Client: A histidine is the only aromatic residue at this site on a carrier domain-containing protein from Microbacteriaceae. What makes a nanobody a better match for the surface around it?

The target is: MDQDQQTRATAVALADPSTEDAVRRALADHGRLTVDAWDVASIADLYALGLTSHATVNVMLAVENELDVEFPDAVLNRSTFATVESIVHAAGLAS

The starting nanobody is: EVQLVESGGGVVQPGGSLRLSCAASGFTSGIPLMYWYRQAAGIERELIASIDVDGETDYVDSVKGRFTISRDNSENTMYLQMNSLRAEDTGLYYCAAIRSRIGGEPRPLYWGQGTLVTVSS

Predicted starting complex, target first:
């Protein structure tokens, strides 16, 4: 896999506003952030903003249920939930 | 049906070690994603370690270097080796599992009943 394919896949995931809305809603409902999830910059570190390890499981489940998808097991790790952008990218890989 | 049963908790002095086990049964297909959580009295459960289907592990900073998660897929058992235990490690330790969706249903999150770890002098 070269960088051009990964960059294009990332751009497609970031261009889907319904996916980003689902992610931000899940963070608002389950993330326990110190700020409004709708105001968070997509690259901001969510753990620094109060996202807990327990909350990541709830956020993941909420995104899956809203979008009717399942995250691949390979992306179910702590780094995936570091930012809105990384969650949106992972959700774009879900089926 | 699905059951998670923790064991290995007990009372230990600071600096000591314990090994927790989580026996999983009732999963019909695939190896689930498995986790260890802990809960001290009066606070929210925290995820402390995870192990995926490929055996890749992840830890919160407070336990890195002291705790090791592992699993034996032939026995469907997950372990948590806890070394250099501290008083703040006292709490109820739960294993949890998530399996793949079946028929479009949301993934079920399963919990054990917990095993108590007390670190005191």
């Amino acid at each position: 896999m070269d960088q051009d394919q990964q960059t294009r896949a990332t751009a497609v995931a970031l261009a889907d506003p319904s996916t980003e809305d689902a992610v931000r809603r899940a963070l608002a409902d389950h993330g326990r952030l110190t700020v409004d999830a709708w105001d968070v910059a997509s690259i901001a570190d969510l753990y620094a903003l109060g996202l807990t390890s327990h909350a990541t499981v709830n956020v993941m489940l909420a995104v899956e249920n809203e979008l009717d998808v399942e995250f691949p097991d390979a992306v179910l790790n702590r780094s995936t939930f570091a930012t809105v952008e990384s969650i949106v990218h992972a959700a774009g890989l879900a089926s | 049906e699905v059951q998670l049963v923790e064991s290995g908790g007990g009372v230990v002095q600071p600096g000591g070690s314990l090994r927790l086990s989580c026996a999983a049964s009732g999963f019909t297909s695939g190896i689930p994603l498995m986790y260890w959580y802990r809960q001290a009295a009066g606070i929210e459960r925290e995820l402390i370690a995870s192990i995926d289907v490929d055996g890749e592990t992840d830890y919160v900073d407070s336990v890195k270097g002291r705790f090791t998660i592992s699993r034996d897929n032939s026995e469907n058992t997950m372990y948590l080796q806890m070394n250099s235990l501290r008083a703040e490690d006292t709490g109820l330790y739960y294993c949890a599992a998530i399996r793949s969706r079946i028929g479009g249903e949301p993934r079920p999150l399963y919990w054990g009943q917990g095993t108590l770890v007390t670190v005191s002098s």

Consultant: Every structure and binding outcome here is a computational estimate, and none has been measured. Each variant is compared with its parent, the best design so far. Numbering runs sequentially along each chain, with no antibody scheme.

Client: What happens with Arg101 to Lys, in the binder's CDR3 loop?

Consultant: The starting design has no reliable placement on the target, so Arg101 has no contacts to describe. The replacement is predicted to be deleterious. The variant's placement is also uncertain, leaving the result unexplained.

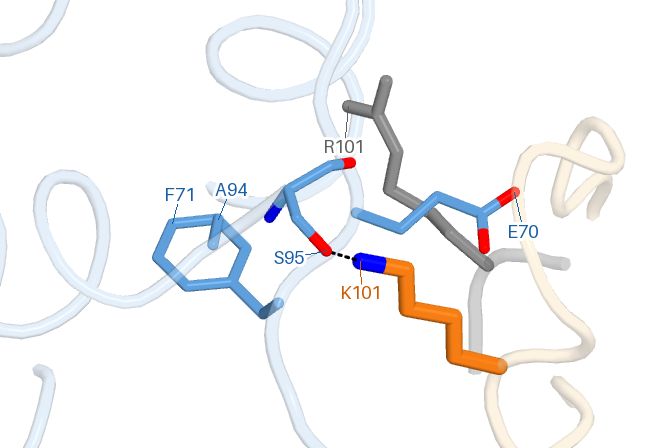
Arg101 to Lys near target Glu70, Phe71, Ala94 and Ser95, with the parent overlaid on the new pose, the old side chain gray, the new one orange and target residues blue. Dashes in these pictures mark polar contacts in a single prediction; the description keeps to bonds found in a majority of the models.

Client: How about Val53 to Ser in CDR2, with Arg99 to Pro and Ile102 to Val in CDR3?

Consultant: The old contacts are again unknown. The calculation favors this variant, which becomes the parent. It docks in a defined way, with binder Ser53 hydrogen-bonding to target Asp73 through both backbone and side chain. Pro99 and Val102 make no consistent contact. A hydroxyl plausibly suits the carboxylate better than valine does, but proline could also shape CDR3, so the credit cannot be divided.

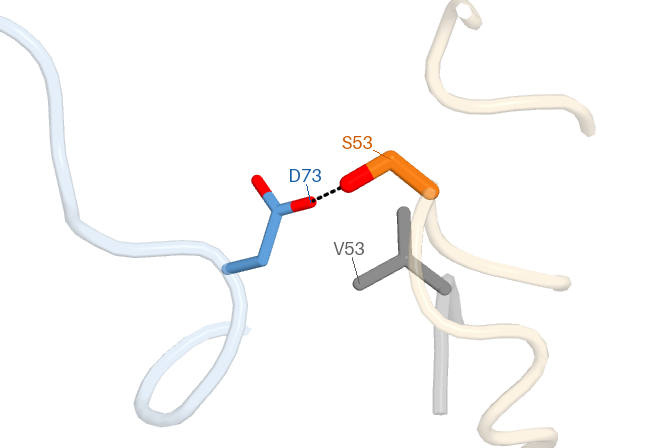
Val53 to Ser beside target Asp73.

Client: And Arg101 to Lys with Arg107 to Asn, both in CDR3?

Consultant: Arg101 lies along target Asp68, Val69 and Glu70, making hydrogen bonds there and a salt bridge to Asp68. Arg107 pairs with target Glu64 and Glu70. The variant is strongly disfavored by the calculation and has no dependable pose. Losing a positive charge beside this acidic patch is a likely contributor.

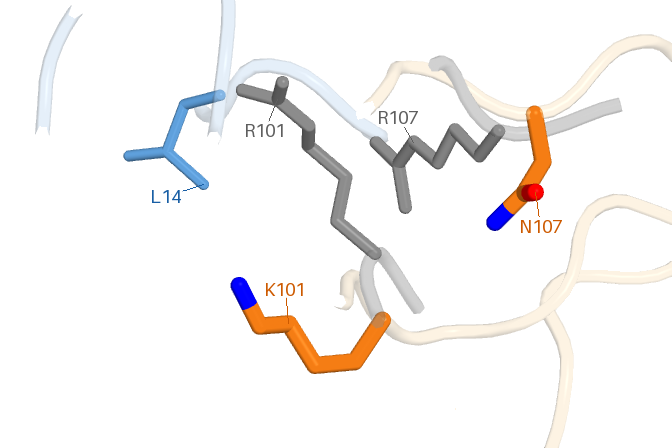
Arg101 to Lys and Arg107 to Asn, parent overlaid on the new pose, with target Leu14.

Client: What about Asp58 to Tyr in CDR2?

Consultant: Asp58 hydrogen-bonds to the backbone of target Arg78. Tyrosine is predicted to be deleterious, and the docking becomes uncertain. The bulky ring may be unable to preserve that polar contact.

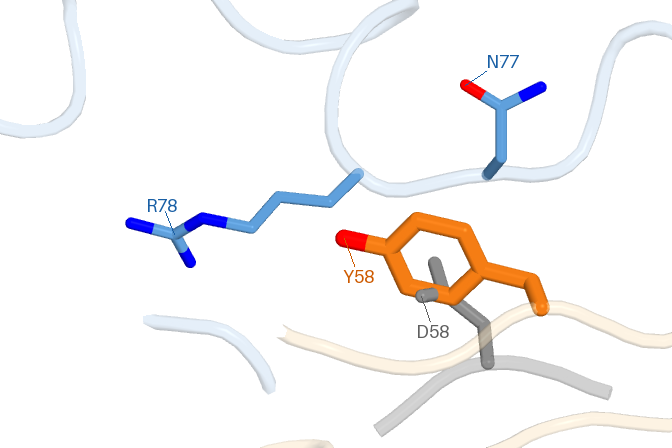
Asp58 to Tyr with target Asn77 and Arg78.

Client: Suppose the replacement is Arg101 to His?

Consultant: That arginine spans target Asp68 to Glu70. The calculation heavily disfavors histidine, and no clear pose emerges. Being shorter and mostly uncharged, it probably cannot sustain the salt bridge to Asp68.

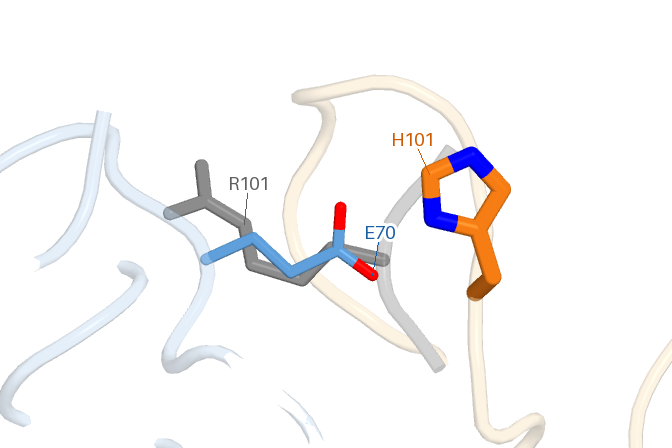
Arg101 to His, parent overlaid on the new pose, with target Glu70.

Client: What of Ser100 to Asp with Gly104 to Tyr?

Consultant: In CDR3, Ser100 grazes target Glu70 and Gly104 grazes target Asp68. The pair is predicted to be strongly deleterious, with no settled placement. The new aspartate may be repelled by the target's acids, or the tyrosine may crowd the loop.

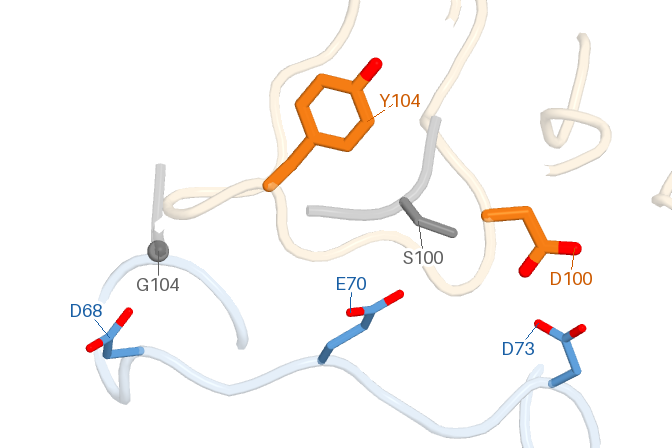
Ser100 to Asp and Gly104 to Tyr with target Asp68, Glu70 and Asp73.

Client: How does Asp52 to Thr fare in CDR2?

Consultant: Asp52 rests against target Asp73, putting like charges together. Threonine is predicted to be beneficial and is carried forward. It still contacts Asp73, and binder framework Tyr37 gains a hydrogen bond to target His54. The likely reason is relief of repulsion without loss of packing.

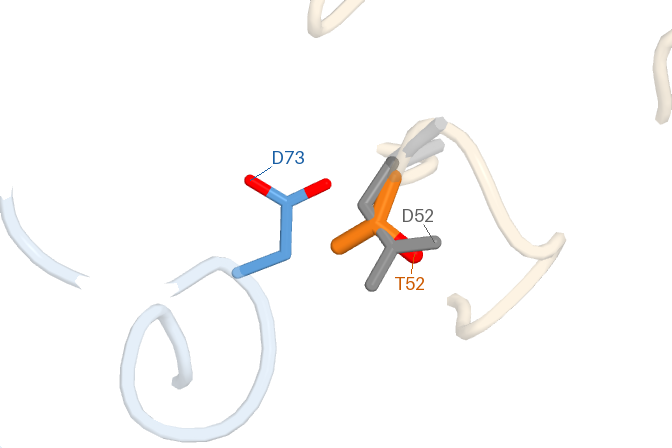
Asp52 to Thr beside target Asp73.

Client: And Asp58 to Glu with Ser100 to His?

Consultant: Asp58 bonds to the backbone of target Arg78, while Ser100 only brushes target Glu70. This variant is favored by the calculation and becomes the parent. Glu58 keeps the bond and also meets target Asn77, while His100 sits against Glu70 and hydrogen-bonds to it. Binder Arg107 gains contact with target Leu61, though binder Leu47 loses its backbone bond to target Ser53. Longer reach may help at either replaced position.

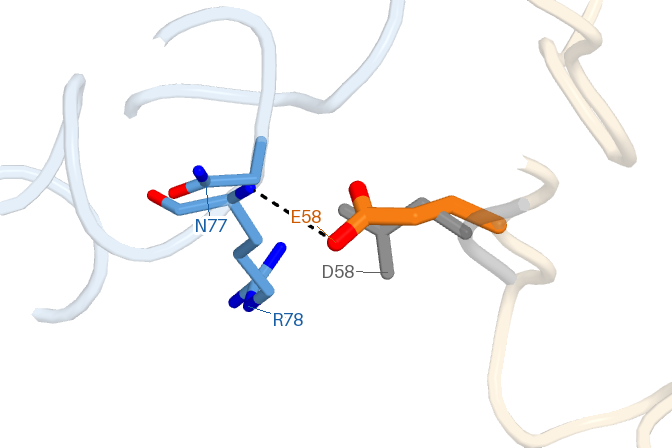
Asp58 to Glu with target Asn77 and Arg78.

Client: What about Asp54 to Gly with Glu56 to Ile, both in CDR2?

Consultant: Asp54 sits near the like charge of target Asp73, and Glu56 has no regular partner. The combination is predicted to be strongly deleterious. Gly54 makes a backbone hydrogen bond to Asp73 and Ile56 presses against that residue, but binder Ser53 loses its bonds to it. Isoleucine may be disturbing the polar contacts around the carboxylate, although its effect is not isolated.

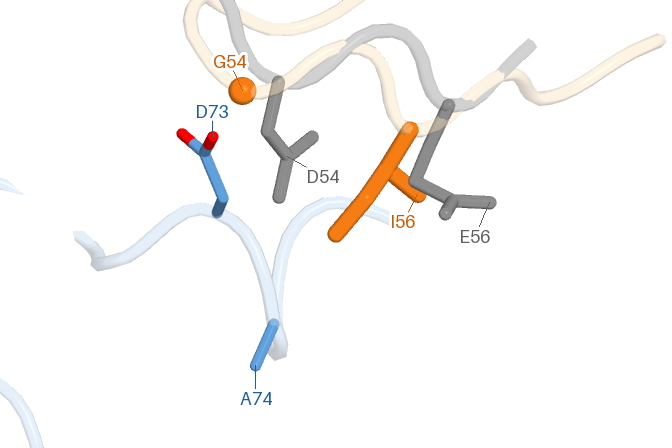
Asp54 to Gly and Glu56 to Ile with target Asp73 and Ala74.

Client: And Pro106 to Ala with Arg107 to Glu, in CDR3?

Consultant: Pro106 rests on target Asn65. Arg107 touches target Leu61 and forms salt bridges with Glu64 and Glu70. The calculation disfavors this variant by a wide margin, leaving its docking unresolved. Reversing the charge probably turns attraction into repulsion, and losing proline may loosen the loop.

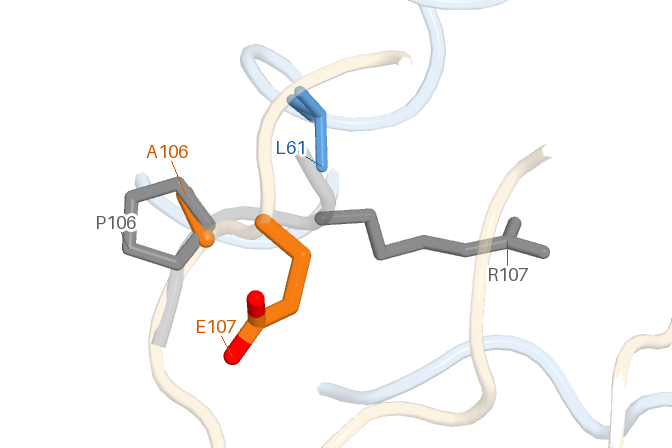
Arg107 to Glu and Pro106 to Ala, parent overlaid on the new pose, with target Leu61.

Client: What comes of Ile98 to Trp with Arg101 to Phe?

Consultant: Ile98, in CDR3, lies against target Leu61, and Arg101 engages target Asp68 and Glu70. These replacements are predicted to be highly deleterious, with no reliable pose. Phenylalanine cannot form the salt bridge, and tryptophan may be too large beside Leu61.

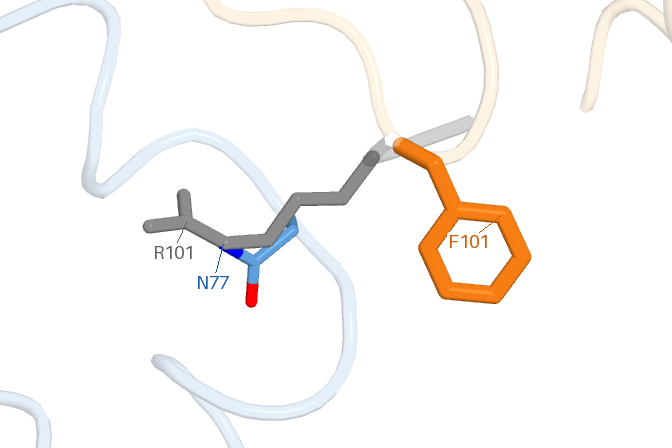
Arg101 to Phe, parent overlaid on the new pose, with target Asn77.

Client: How about Leu33 to Ser, Arg101 to Thr, Gly104 to Ala and Arg107 to Thr?

Consultant: Leu33, in CDR1, contacts target Leu76. Gly104 skims target Asp68, and the arginines pair with the acidic patch. The set is strongly disfavored by the calculation and cannot be placed with confidence. Removing both charges along with a hydrophobic contact could account for that.

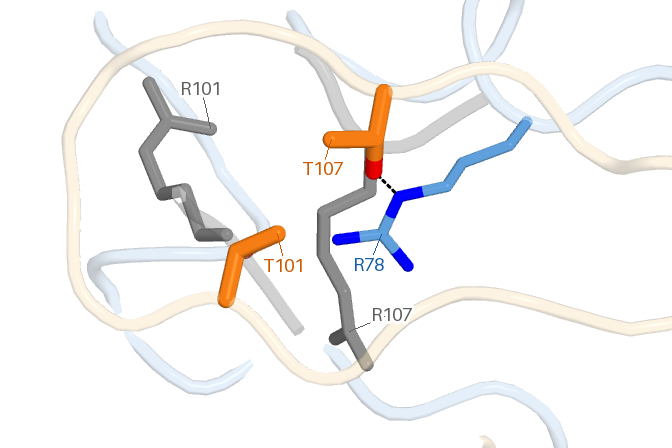
Arg107 to Thr and Arg101 to Thr, parent overlaid on the new pose, with target Arg78.

Client: And binder Ser53 to Arg, Glu58 to Tyr and Arg107 to Lys?

Consultant: Ser53 bonds to target Asp73, Glu58 meets target Asn77 and Arg78, and Arg107 bridges target Glu64 and Glu70. The variant is predicted to be severely deleterious, and its pose is uncertain. Bulk in CDR2 may be responsible, or lysine may not reproduce arginine's broad contacts.

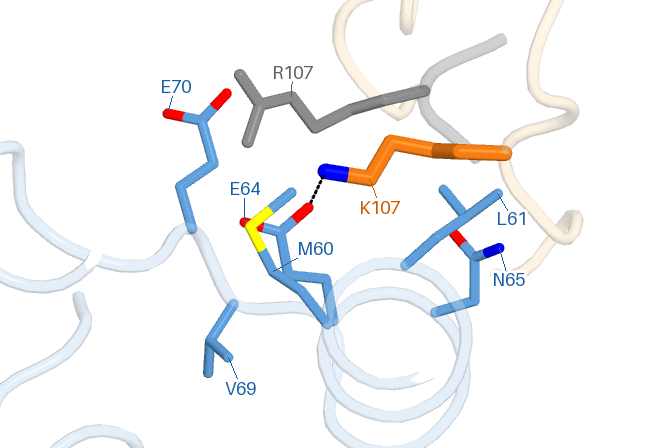
Arg107 to Lys with target Met60, Leu61, Glu64, Asn65, Val69 and Glu70.

Client: What does Arg101 to Lys do alone in the present parent?

Consultant: Arg101 has its salt bridge to target Asp68 and a backbone hydrogen bond to target Glu70. The replacement is predicted to be neutral, so the parent stays. Lysine preserves both interactions and also touches target Val69. A long, positive side chain seems sufficient in this pose, although the same replacement is disfavored in the starting design, which lacks a defined pose.

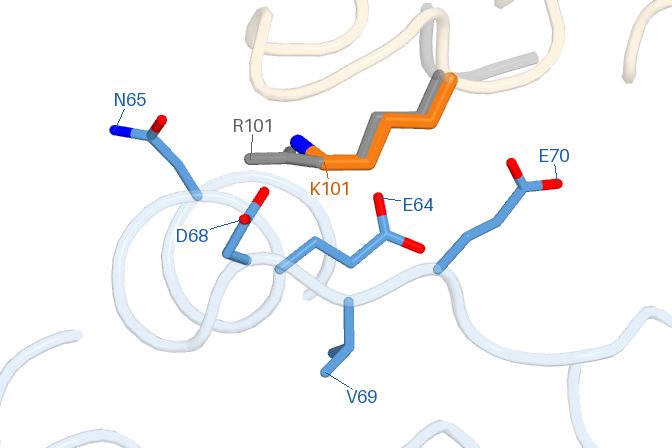
Arg101 to Lys with target Glu64, Asn65, Asp68, Val69 and Glu70.

Client: What about Leu33 to Val, Ile98 to Phe, His100 to Tyr and Arg101 to Trp?

Consultant: The old residues contact target Leu76, Leu61, Glu70 and Asp68, respectively. The calculation strongly disfavors the variant and gives no trustworthy docking. The lost charge at binder position 101 is one suspect, and altered hydrophobic packing is another.

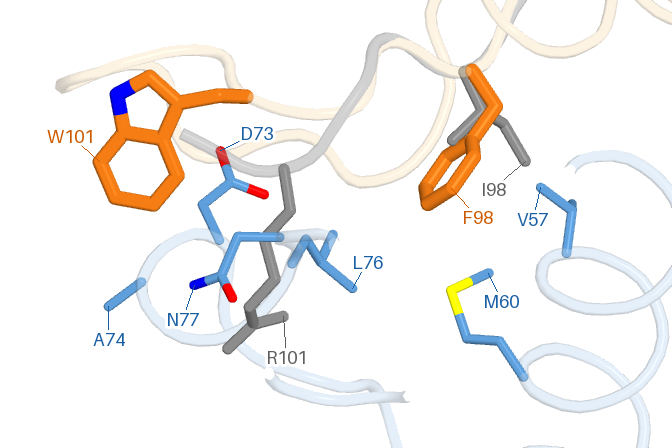
Arg101 to Trp and Ile98 to Phe, parent overlaid on the new pose, with target residues including Val57, Met60, Asp73 and Leu76.

Client: And Thr52 to Asn with His100 to Tyr?

Consultant: Thr52 rests against target Asp73, and His100 bonds to target Glu70. Together the replacements are predicted to be neutral and are not kept. Asn52 scarcely reaches Asp73, while Tyr100 hydrogen-bonds to it. Binder Glu58 and Arg101 gain contacts and binder Asp54 no longer sits close to Asp73, but binder Ser53 loses its backbone bond and Arg107 leaves target Leu61. The gains and losses may cancel.

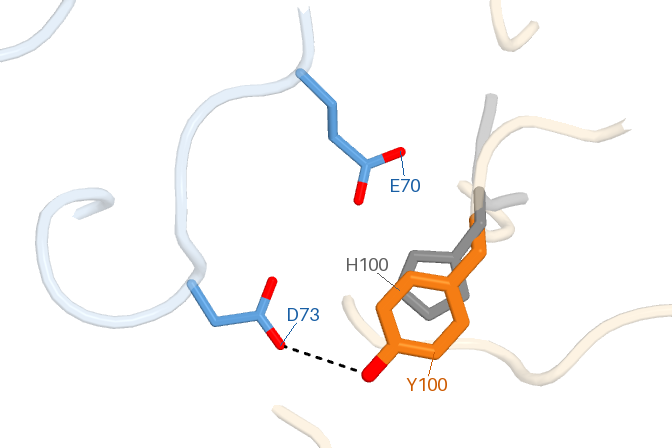
His100 to Tyr with target Glu70 and Asp73.

Client: How about Asp54 to Gly, Arg101 to Lys, Val102 to Ile and Gly104 to Ser?

Consultant: Asp54 lies near target Asp73, Arg101 engages target Asp68 and Glu70, Val102 has no stable contact, and Gly104 grazes Asp68. This set is predicted to be beneficial and becomes the parent. Gly54 offers Asp73 a backbone hydrogen bond, Lys101 keeps the salt bridge, and Ser104 hydrogen-bonds to Asp68, while Ile102 has no steady partner. Less repulsion and added hydrogen bonding are plausible reasons, but no single replacement can take the credit.

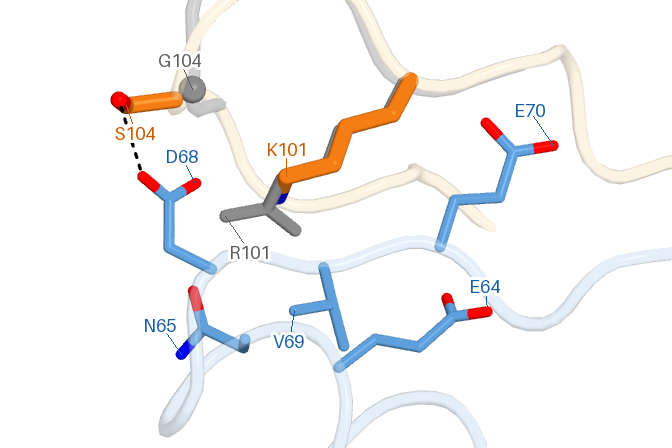
Arg101 to Lys and Gly104 to Ser with target Glu64, Asn65, Asp68, Val69 and Glu70.

Client: Which design is best overall?

Consultant: That last variant, which has a confidently modelled interface and is strongly favored over the start. It carries the new residues Thr52, Ser53, Gly54, Glu58, Pro99, His100, Lys101, Ile102 and Ser104.

Its sequence is: EVQLVESGGGVVQPGGSLRLSCAASGFTSGIPLMYWYRQAAGIERELIASITSGGETEYVDSVKGRFTISRDNSENTMYLQMNSLRAEDTGLYYCAAIPHKIGSEPRPLYWGQGTLVTVSS

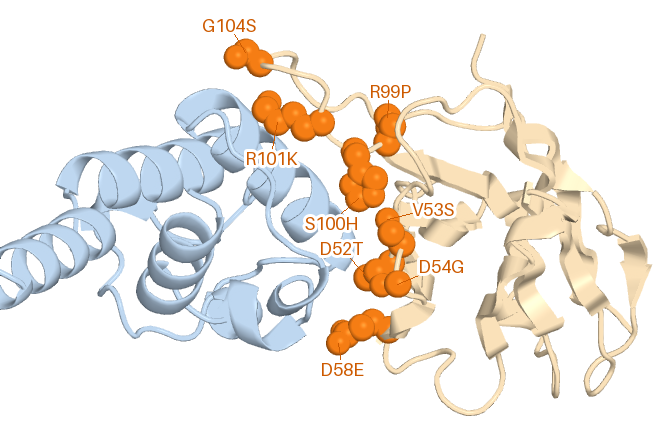
The whole final complex, with the target pale blue, the binder pale orange and side chains that differ from the start as orange spheres.

Client: So what does this target want from a binder?

Consultant: The predictions favor positive charges and hydrogen-bond donors in CDR3, facing target Glu64, Asp68 and Glu70. That means Arg107 and either Lys or Arg at 101, supported by His100 and Ser104. Around target Asp73, they favor small, uncharged CDR2 residues: Thr52 for packing, with Ser53 and Gly54 offering backbone hydrogen bonds.

Binder Leu33, Tyr35 and Ile98 cover the hydrophobic target residues Leu76, Val57 and Leu61, while binder Glu58 and Pro106 rest on target Asn77 and Asn65. In the framework, Tyr37 and Leu47 meet target His54, and Glu44 pairs with target Arg32, though no variant tests those framework positions.

The predictions disfavor Tyr at binder position 58 and His at 101. They also disfavor combinations that remove the positive charge at 101 or 107, put an acid at 100, or place bulky replacements at 53, 56, 98 or 104, though those warnings apply less certainly to any one replacement.